# Side-chain changes in a minibinder against a DUF4157 domain-containing protein

The target was a DUF4157 domain-containing protein from the Parcubacteria group.

Target sequence: MTGFILNTPYTLTGLIVGILSIPTSIGFRKKPYAIVMKIRSFWWAFGYMKNARAMTVGHVVLLSPKIEDRDLEHELVHVQQYERAPLIHPILYYVELMRKGYRNNKYEDEAYRIAGNIYKGK

Starting binder sequence: QLRRFLRLYLILFRIFTRMFRRRVREEIERIEEVIEEGEDEEEIEEEIEEFELWLNAVMKRPAAFFVPVELIFRGYEILDEFRRRRRRRQ

A model of the two together, with the target as the first chain:
Amino acid sequence: MTGFILNTPYTLTGLIVGILSIPTSIGFRKKPYAIVMKIRSFWWAFGYMKNARAMTVGHVVLLSPKIEDRDLEHELVHVQQYERAPLIHPILYYVELMRKGYRNNKYEDEAYRIAGNIYKGK
Amino acid sequence: QLRRFLRLYLILFRIFTRMFRRRVREEIERIEEVIEEGEDEEEIEEEIEEFELWLNAVMKRPAAFFVPVELIFRGYEILDEFRRRRRRRQ
């Protein structure tokens, strides 16, 4: 609960991005608390994120039409990461991404290990 | 108290921006070298897909504010150019 409240700025950002992405459904879940939105596209990225499957911002999970099996479970791990390090997780993720790349990023490794979803580039 | 917070924020912003800009530039140079010097077409394709995953991860985070947008777009333009050339060969 406390982590959910502290992440409010990120969760509001996620809702705004999700609404801009033309949602087709909106749901809520527990364990972890998350707002799950099925969206049509990431058009606001000016065509650059065409192959992106899903996205997590705070407690909002955005699922594109290109999602693969168990991608939701993968994104829910990212929600738990926000809960474990409220407010600072995006910075921690960015530092890890810049130092280790995507494949060796410990936050992505955790999400793939727990969810078991498909990883491309192996 | 607000002034101290803003000053700390600006200092951290400069540190992270410099670090992230350098790292993004290095990654762009790496992928350009792979494209120019790579001999194994399958290996080049794998590196390109990993680079795309990396760029998408950069775009998906609220901290993207720390990365110069021009470098991110340069990365995506490299991907588009590579894939356009691949389609012409087929």

All structures and binding outcomes described here were computed rather than measured.

## The target helix around Tyr94 and the neighbouring surface

The first round changed binder phenylalanine 20 to tryptophan. All told, the variant was predicted to bind about as well as the starting design. From helix 1, Phe20 had rested against target Tyr94, Val95 and Met98. The larger indole ring reached nothing new and lost Val95, and the change was not kept.

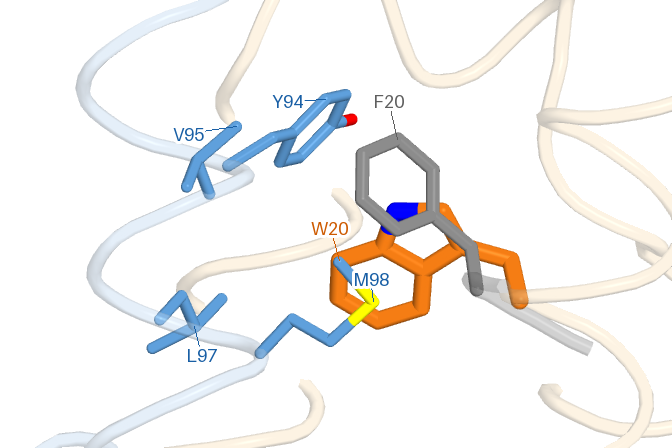
Phenylalanine 20 to tryptophan, with the old side chain in gray, the new one in orange, and target Tyr94, Val95 and Met98 in blue. Here and below, any dashes link polar atoms that lie close in one sampled model; the text follows the consensus of the predictions, so the two can differ.

After the change of arginine 61 to methionine, in the loop following helix 2, the binder was expected to hold the target about as tightly as before. Methionine preserved the packing against target Tyr93 and Tyr94 and added Pro90, suggesting that the charge contributed little in this design. Arg61 stayed.

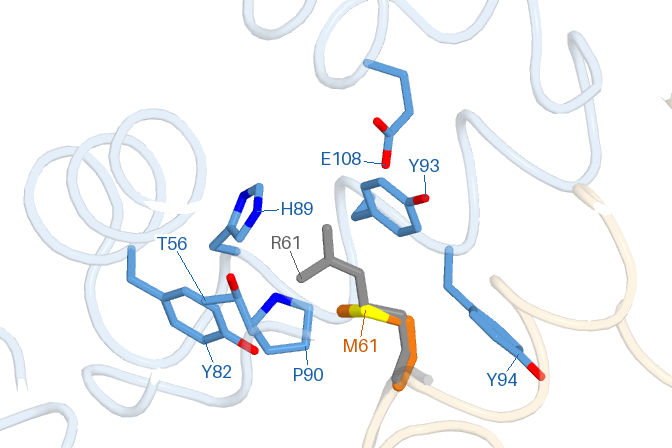
Arginine 61 to methionine, beside target Pro90, Tyr93 and Tyr94.

Changing lysine 60 to tyrosine in helix 2 probably left binding just as tight, according to the prediction. The ring kept target Met49, but exchanged Met55 and a hydrogen bond to the Ala54 backbone for contact with Ala52. Gains and losses may have balanced, and Lys60 was retained.

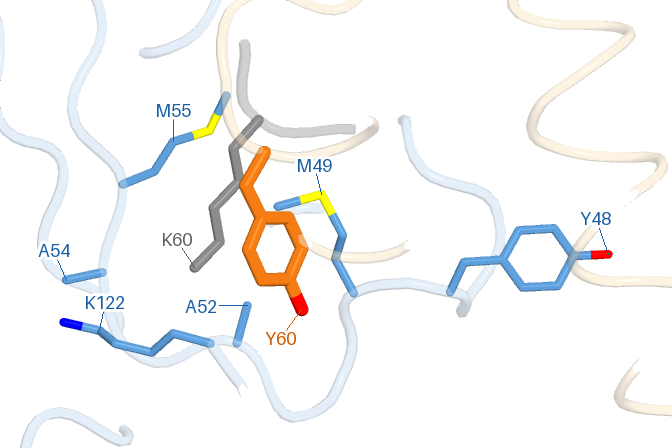
Lysine 60 to tyrosine, among target Met49, Ala52, Ala54 and Met55.

Modelling suggested that, upon changing valine 58 to leucine in helix 2, the binder gained affinity. Both residues touched target Tyr94 and hydrogen-bonded to it through their backbone, but leucine also reached Leu97 and Met98. Its extra carbon plausibly covered more of this hydrophobic helix face. Binder Arg61 also gained a hydrogen bond to target Tyr93, and Leu58 was carried forward.

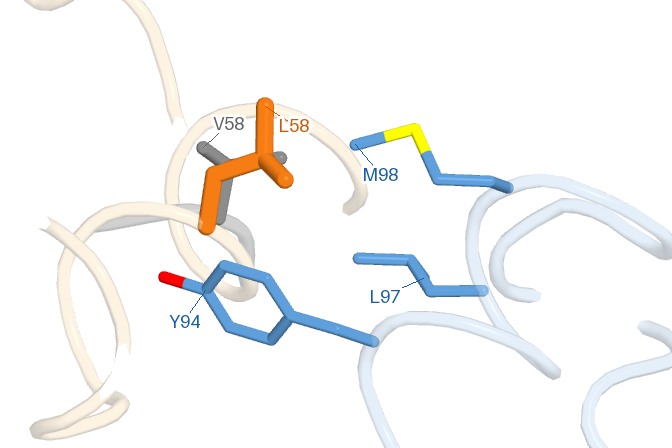
Valine 58 to leucine, facing target Tyr94, Leu97 and Met98.

Our model estimated that changing alanine 63 to methionine in helix 3 did not appreciably alter binding. Alanine had only grazed target Pro90 and Tyr94, whereas methionine lay against both and against Ile91. The added packing may have been offset by two losses: the salt bridge from binder Glu49 to target Lys120, and the new Arg61 hydrogen bond. The change was not adopted in this round.

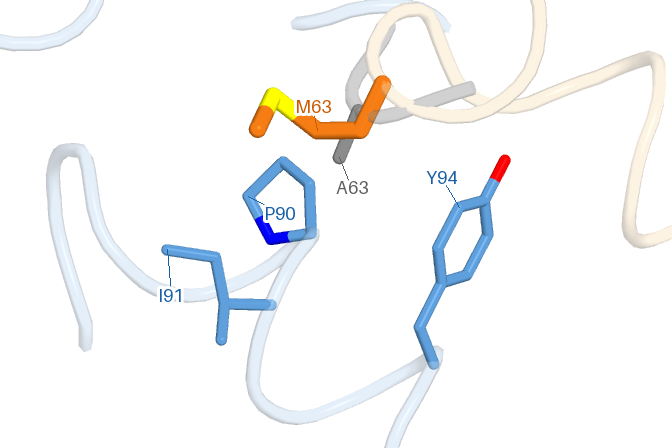
Alanine 63 to methionine, beside target Pro90, Ile91 and Tyr94.

## The target loops and the flanks of the interface

With glutamate 50 changed to valine in helix 2, interaction with the target was predicted to be essentially unaffected. Glutamate had hydrogen-bonded to target Tyr119 and the backbone of Tyr102 and Arg103, all of which valine merely brushed. A new salt bridge from binder Glu46 to target Arg103 may have compensated. Glu50 remained.

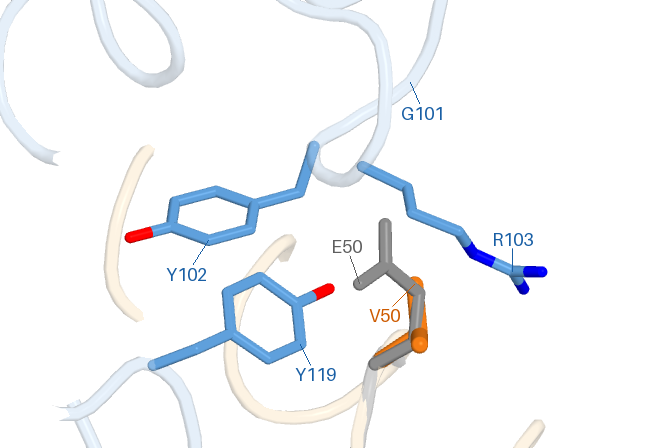
Glutamate 50 to valine, near target Tyr102, Arg103 and Tyr119.

The next round changed phenylalanine 16 to methionine in helix 1. Overall, its computed binding was much like that of the best design so far. The ring had leaned on target Ile91, which methionine hardly reached, so that contact appeared to be worth little. Phe16 was left in place.

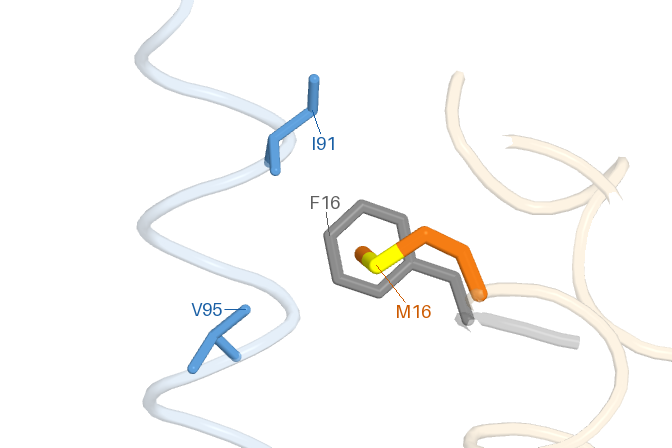
Phenylalanine 16 to methionine, near target Ile91 and Val95.

After the change of tyrosine 76 to methionine in helix 4, the binder was predicted to hold the target more loosely than the best design so far. Both side chains met target Tyr48, so the local contacts did not explain the result. An aromatic partner may have suited that ring better, although binder Val24, Glu49 and Glu50 also lost interactions. Tyr76 was kept.

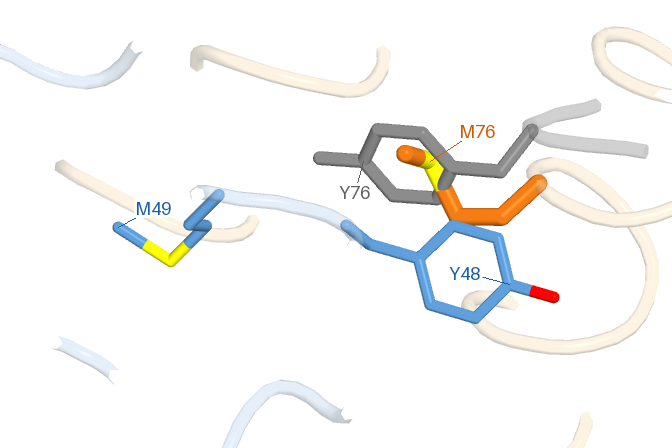
Tyrosine 76 to methionine, beside target Tyr48 and Met49.

Changing alanine 57 to aspartate in helix 2 left the modelled binder attached far less tightly. The alanine methyl had nestled among target Tyr93, Leu97 and Tyr102. Aspartate kept only Leu97 and brought its negative charge close to target Glu108, and the binder shifted on the target. Repulsion and the cost of burying a carboxylate were likely causes, and the change was discarded.

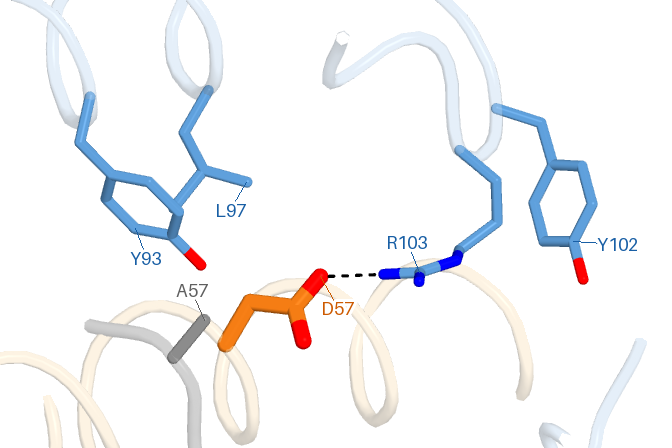
Alanine 57 to aspartate, among target Tyr93, Leu97 and Tyr102.

Modelling indicated that, upon changing leucine 53 to asparagine in helix 2, the binder gained a great deal of affinity. Leucine had lain against target Tyr102, Tyr119 and Lys122. Asparagine kept Tyr102 and hydrogen-bonded to Tyr119, suggesting that a compact amide suited these partly polar rings.

Helix 1 contacts also rearranged and may have contributed. Binder Phe16 replaced Phe20 against target Tyr94 and formed a backbone hydrogen bond to it, while binder Met19 reached target Val95. Asn53 was carried forward with Leu58.

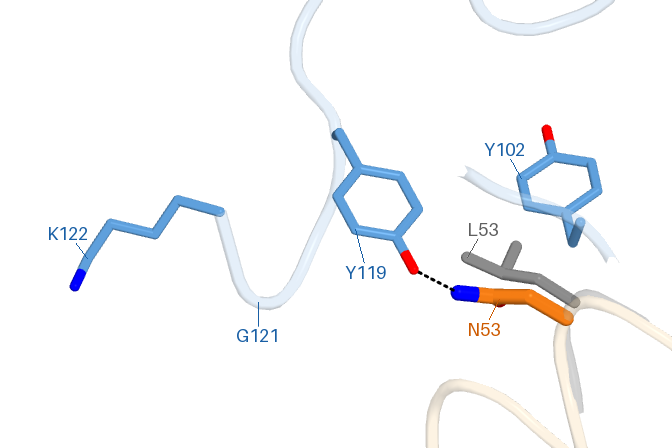
Leucine 53 to asparagine, beside target Tyr102, Tyr119 and Lys122.

## The target helix from Pro90 to Arg99

Our model estimated that changing arginine 23 to tryptophan in helix 1 greatly diminished binding. Arginine had run along target Met98 and hydrogen-bonded to the Arg99 backbone. Tryptophan touched Leu97 and Met98 but lacked that bond, and binder Phe16 lost its hold on target Tyr94. A flexible, polar-tipped chain seemed a better match for the end of this target helix, and Arg23 stayed.

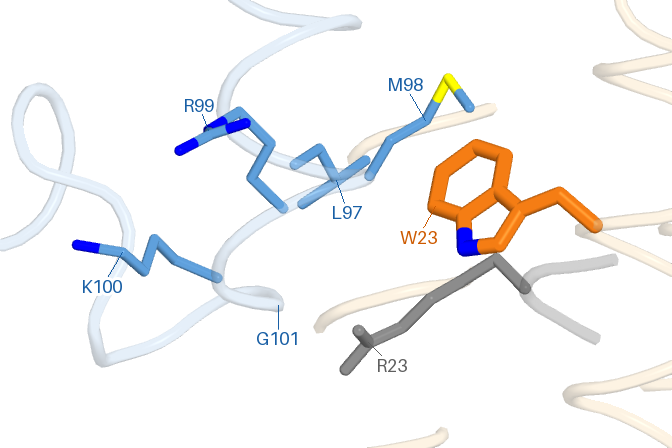
Arginine 23 to tryptophan, near target Leu97, Met98 and Arg99.

With leucine 58 changed to phenylalanine, the interaction was predicted to be disfavoured. Leucine by now touched target Tyr94 and Leu97, and the ring added Met98. However, binder Arg61 lost its salt bridge to target Glu75 and its contact with His78. The bulkier side chain may have disturbed its neighbours, and Leu58 was retained.

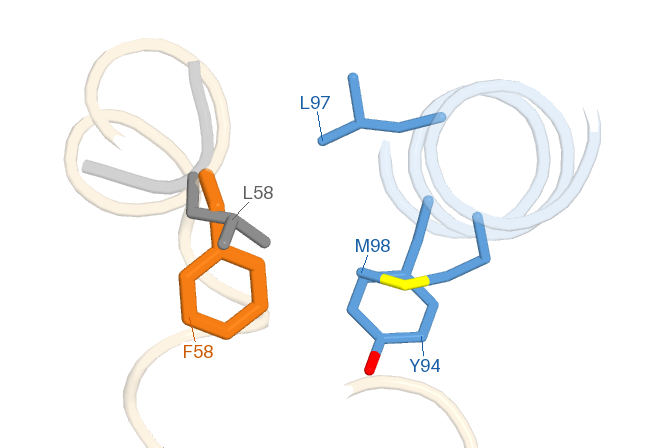
Leucine 58 to phenylalanine, facing target Tyr94, Leu97 and Met98.

Alanine 63 to methionine was then tried again, now alongside Asn53. All told, this variant was predicted to bind more strongly than the best design so far. Alanine had touched only target Tyr94, while methionine added Pro90 and Ile91, and binder Met19 also reached Tyr94. Met63 had made the same contacts earlier without benefit, so its value apparently depended on the surrounding interface. It was carried forward.

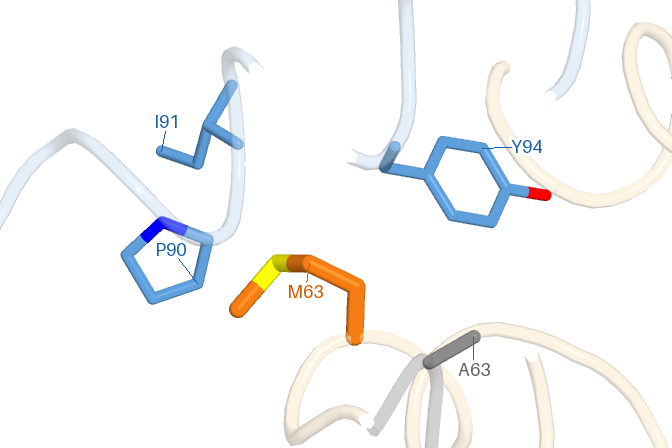
Alanine 63 to methionine, with target Pro90, Ile91 and Tyr94.

After the change of leucine 58 to arginine, the binder was expected to hold the target far more loosely. Leucine at this stage contacted only target Tyr94; arginine hydrogen-bonded to it and also reached Leu97. Yet binder Phe16 and Met19 both lost Tyr94, suggesting that a long, charged chain disrupted the hydrophobic cluster. The change was dropped.

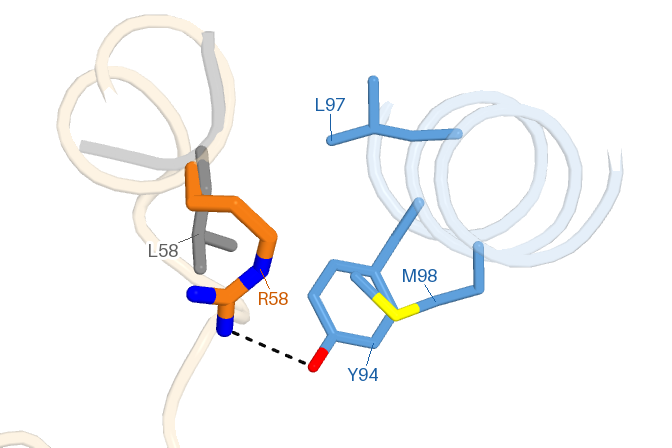
Leucine 58 to arginine, facing target Tyr94, Leu97 and Met98.

Changing tryptophan 54 to phenylalanine in helix 2 left predicted binding far weaker. Tryptophan had covered target Leu97, Met98 and Gly101 and hydrogen-bonded to the Leu97 backbone. Phenylalanine, smaller and without a ring NH, lost the bond and Gly101, while binder Phe16 and Met19 again lost target Tyr94. Both size and hydrogen bonding plausibly mattered, and Trp54 was kept.

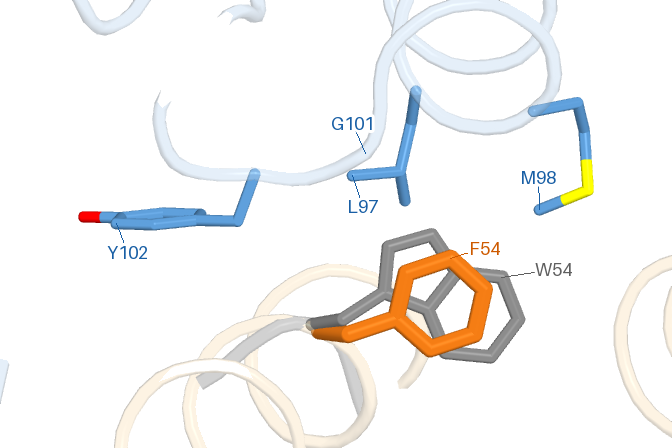
Tryptophan 54 to phenylalanine, beside target Leu97, Met98 and Gly101.

## Polar sites and the binder periphery

Modelling suggested that, when arginine 61 to methionine was repeated, the binder lost much of its affinity. Arg61 now hydrogen-bonded to target His78 and His89, formed a salt bridge with Glu108 and touched Tyr93. Methionine offered only packing against Pro90, Tyr93 and Tyr94. This polar network had been absent from the starting design, which probably explained why the same change had then been harmless. Arg61 remained.

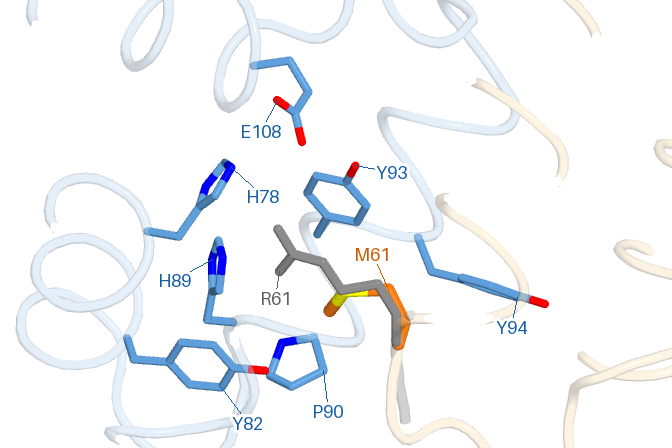
Arginine 61 to methionine, among target His78, His89, Tyr93 and Glu108.

Our model estimated that changing asparagine 53 to tyrosine sharply reduced binding. Tyrosine kept target Tyr102, packed against Tyr119 and hydrogen-bonded to target Arg53, but its bond to Tyr119 now went to the backbone. Binder Phe16 and Met19 lost target Tyr94, so the large ring may have been accommodated at the expense of helix 1. Asn53 stayed.

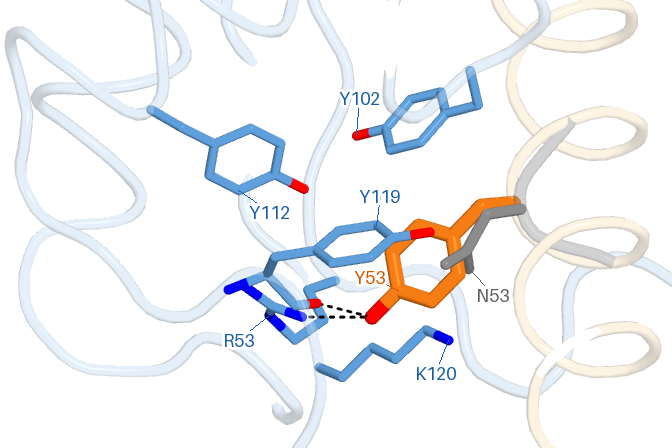
Asparagine 53 to tyrosine, near target Arg53, Tyr102 and Tyr119.

With glutamine 1 changed to glycine, the computed interaction was largely unaffected. Neither residue, at the binder's amino terminus, made lasting contact with the target, and the change was not kept.

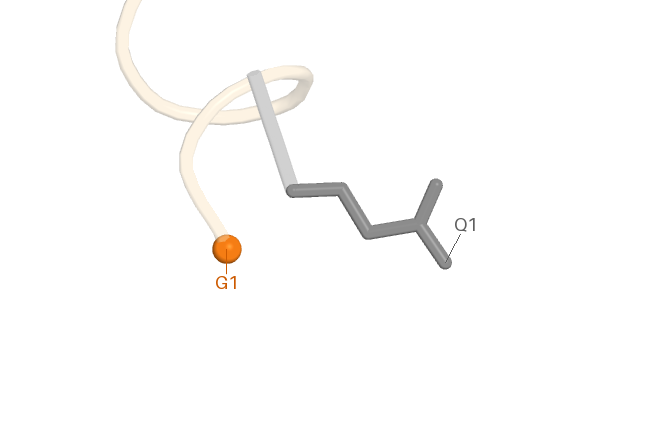
Glutamine 1 to glycine, with no target residue near enough to be drawn.

Asparagine 53 was then changed to glutamate. On balance, the variant was predicted to bind far more weakly than the best design so far. Glutamate kept target Tyr102 and formed a salt bridge with Arg103, but gave up the hydrogen bond to Tyr119, and binder Glu50 lost its interactions with target Tyr102. Charge pairing was apparently a poor substitute for the amide's bond, and Asn53 was retained.

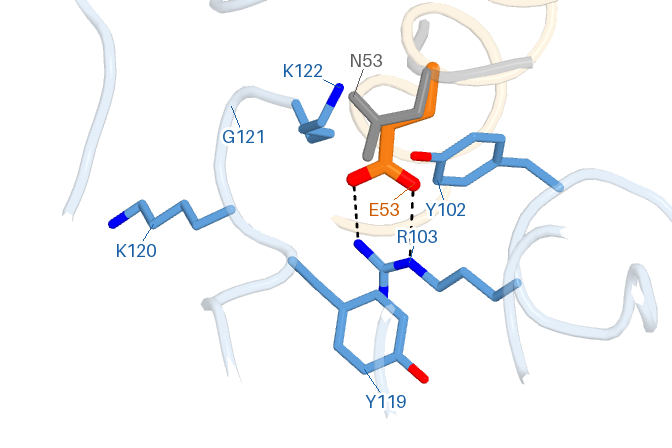
Asparagine 53 to glutamate, near target Tyr102, Arg103 and Tyr119.

## The interface as a whole

The best design overall combined valine 58 to leucine, leucine 53 to asparagine and alanine 63 to methionine. It was predicted to bind far better than the starting design, and its interface was modelled with confidence.

Final binder sequence: QLRRFLRLYLILFRIFTRMFRRRVREEIERIEEVIEEGEDEEEIEEEIEEFENWLNALMKRPMAFFVPVELIFRGYEILDEFRRRRRRRQ

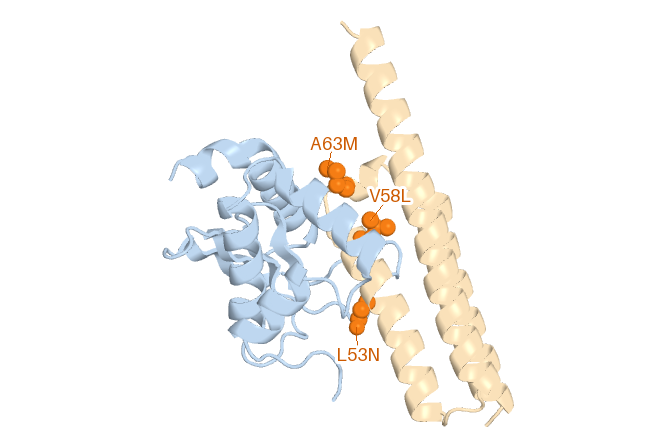
The final complex, with the target in pale blue, the binder in pale orange, and side chains that differ from the start as orange spheres.

The predictions favoured hydrophobic cover for the target helix from Pro90 to Met98, centred on Tyr94. On the binder, this meant leucine at position 58 rather than a shorter, aromatic or charged residue, small alanine rather than aspartate at 57, and methionine at 63 once Asn53 was present. Binder Trp54 and Arg23 each combined packing with a hydrogen bond to the target backbone, and aromatic Tyr76 was preferred to methionine against target Tyr48.

At the polar sites, the predictions favoured a compact, neutral amide at binder position 53, bonded to target Tyr119, and arginine at 61 when it could reach target His78, His89 and Glu108. Binder positions 1, 16, 20, 50 and 60 each tolerated the one replacement tried, although all but the first were tested before the interface rearranged.

The predictions disfavoured acidic residues at binder positions 53 and 57, and bulky rings at 23, 53 and 58. Several large losses in predicted affinity coincided with binder helix 1 losing contacts to target Tyr94, so a new local contact appeared worthwhile only when the rest of the interface could accommodate it.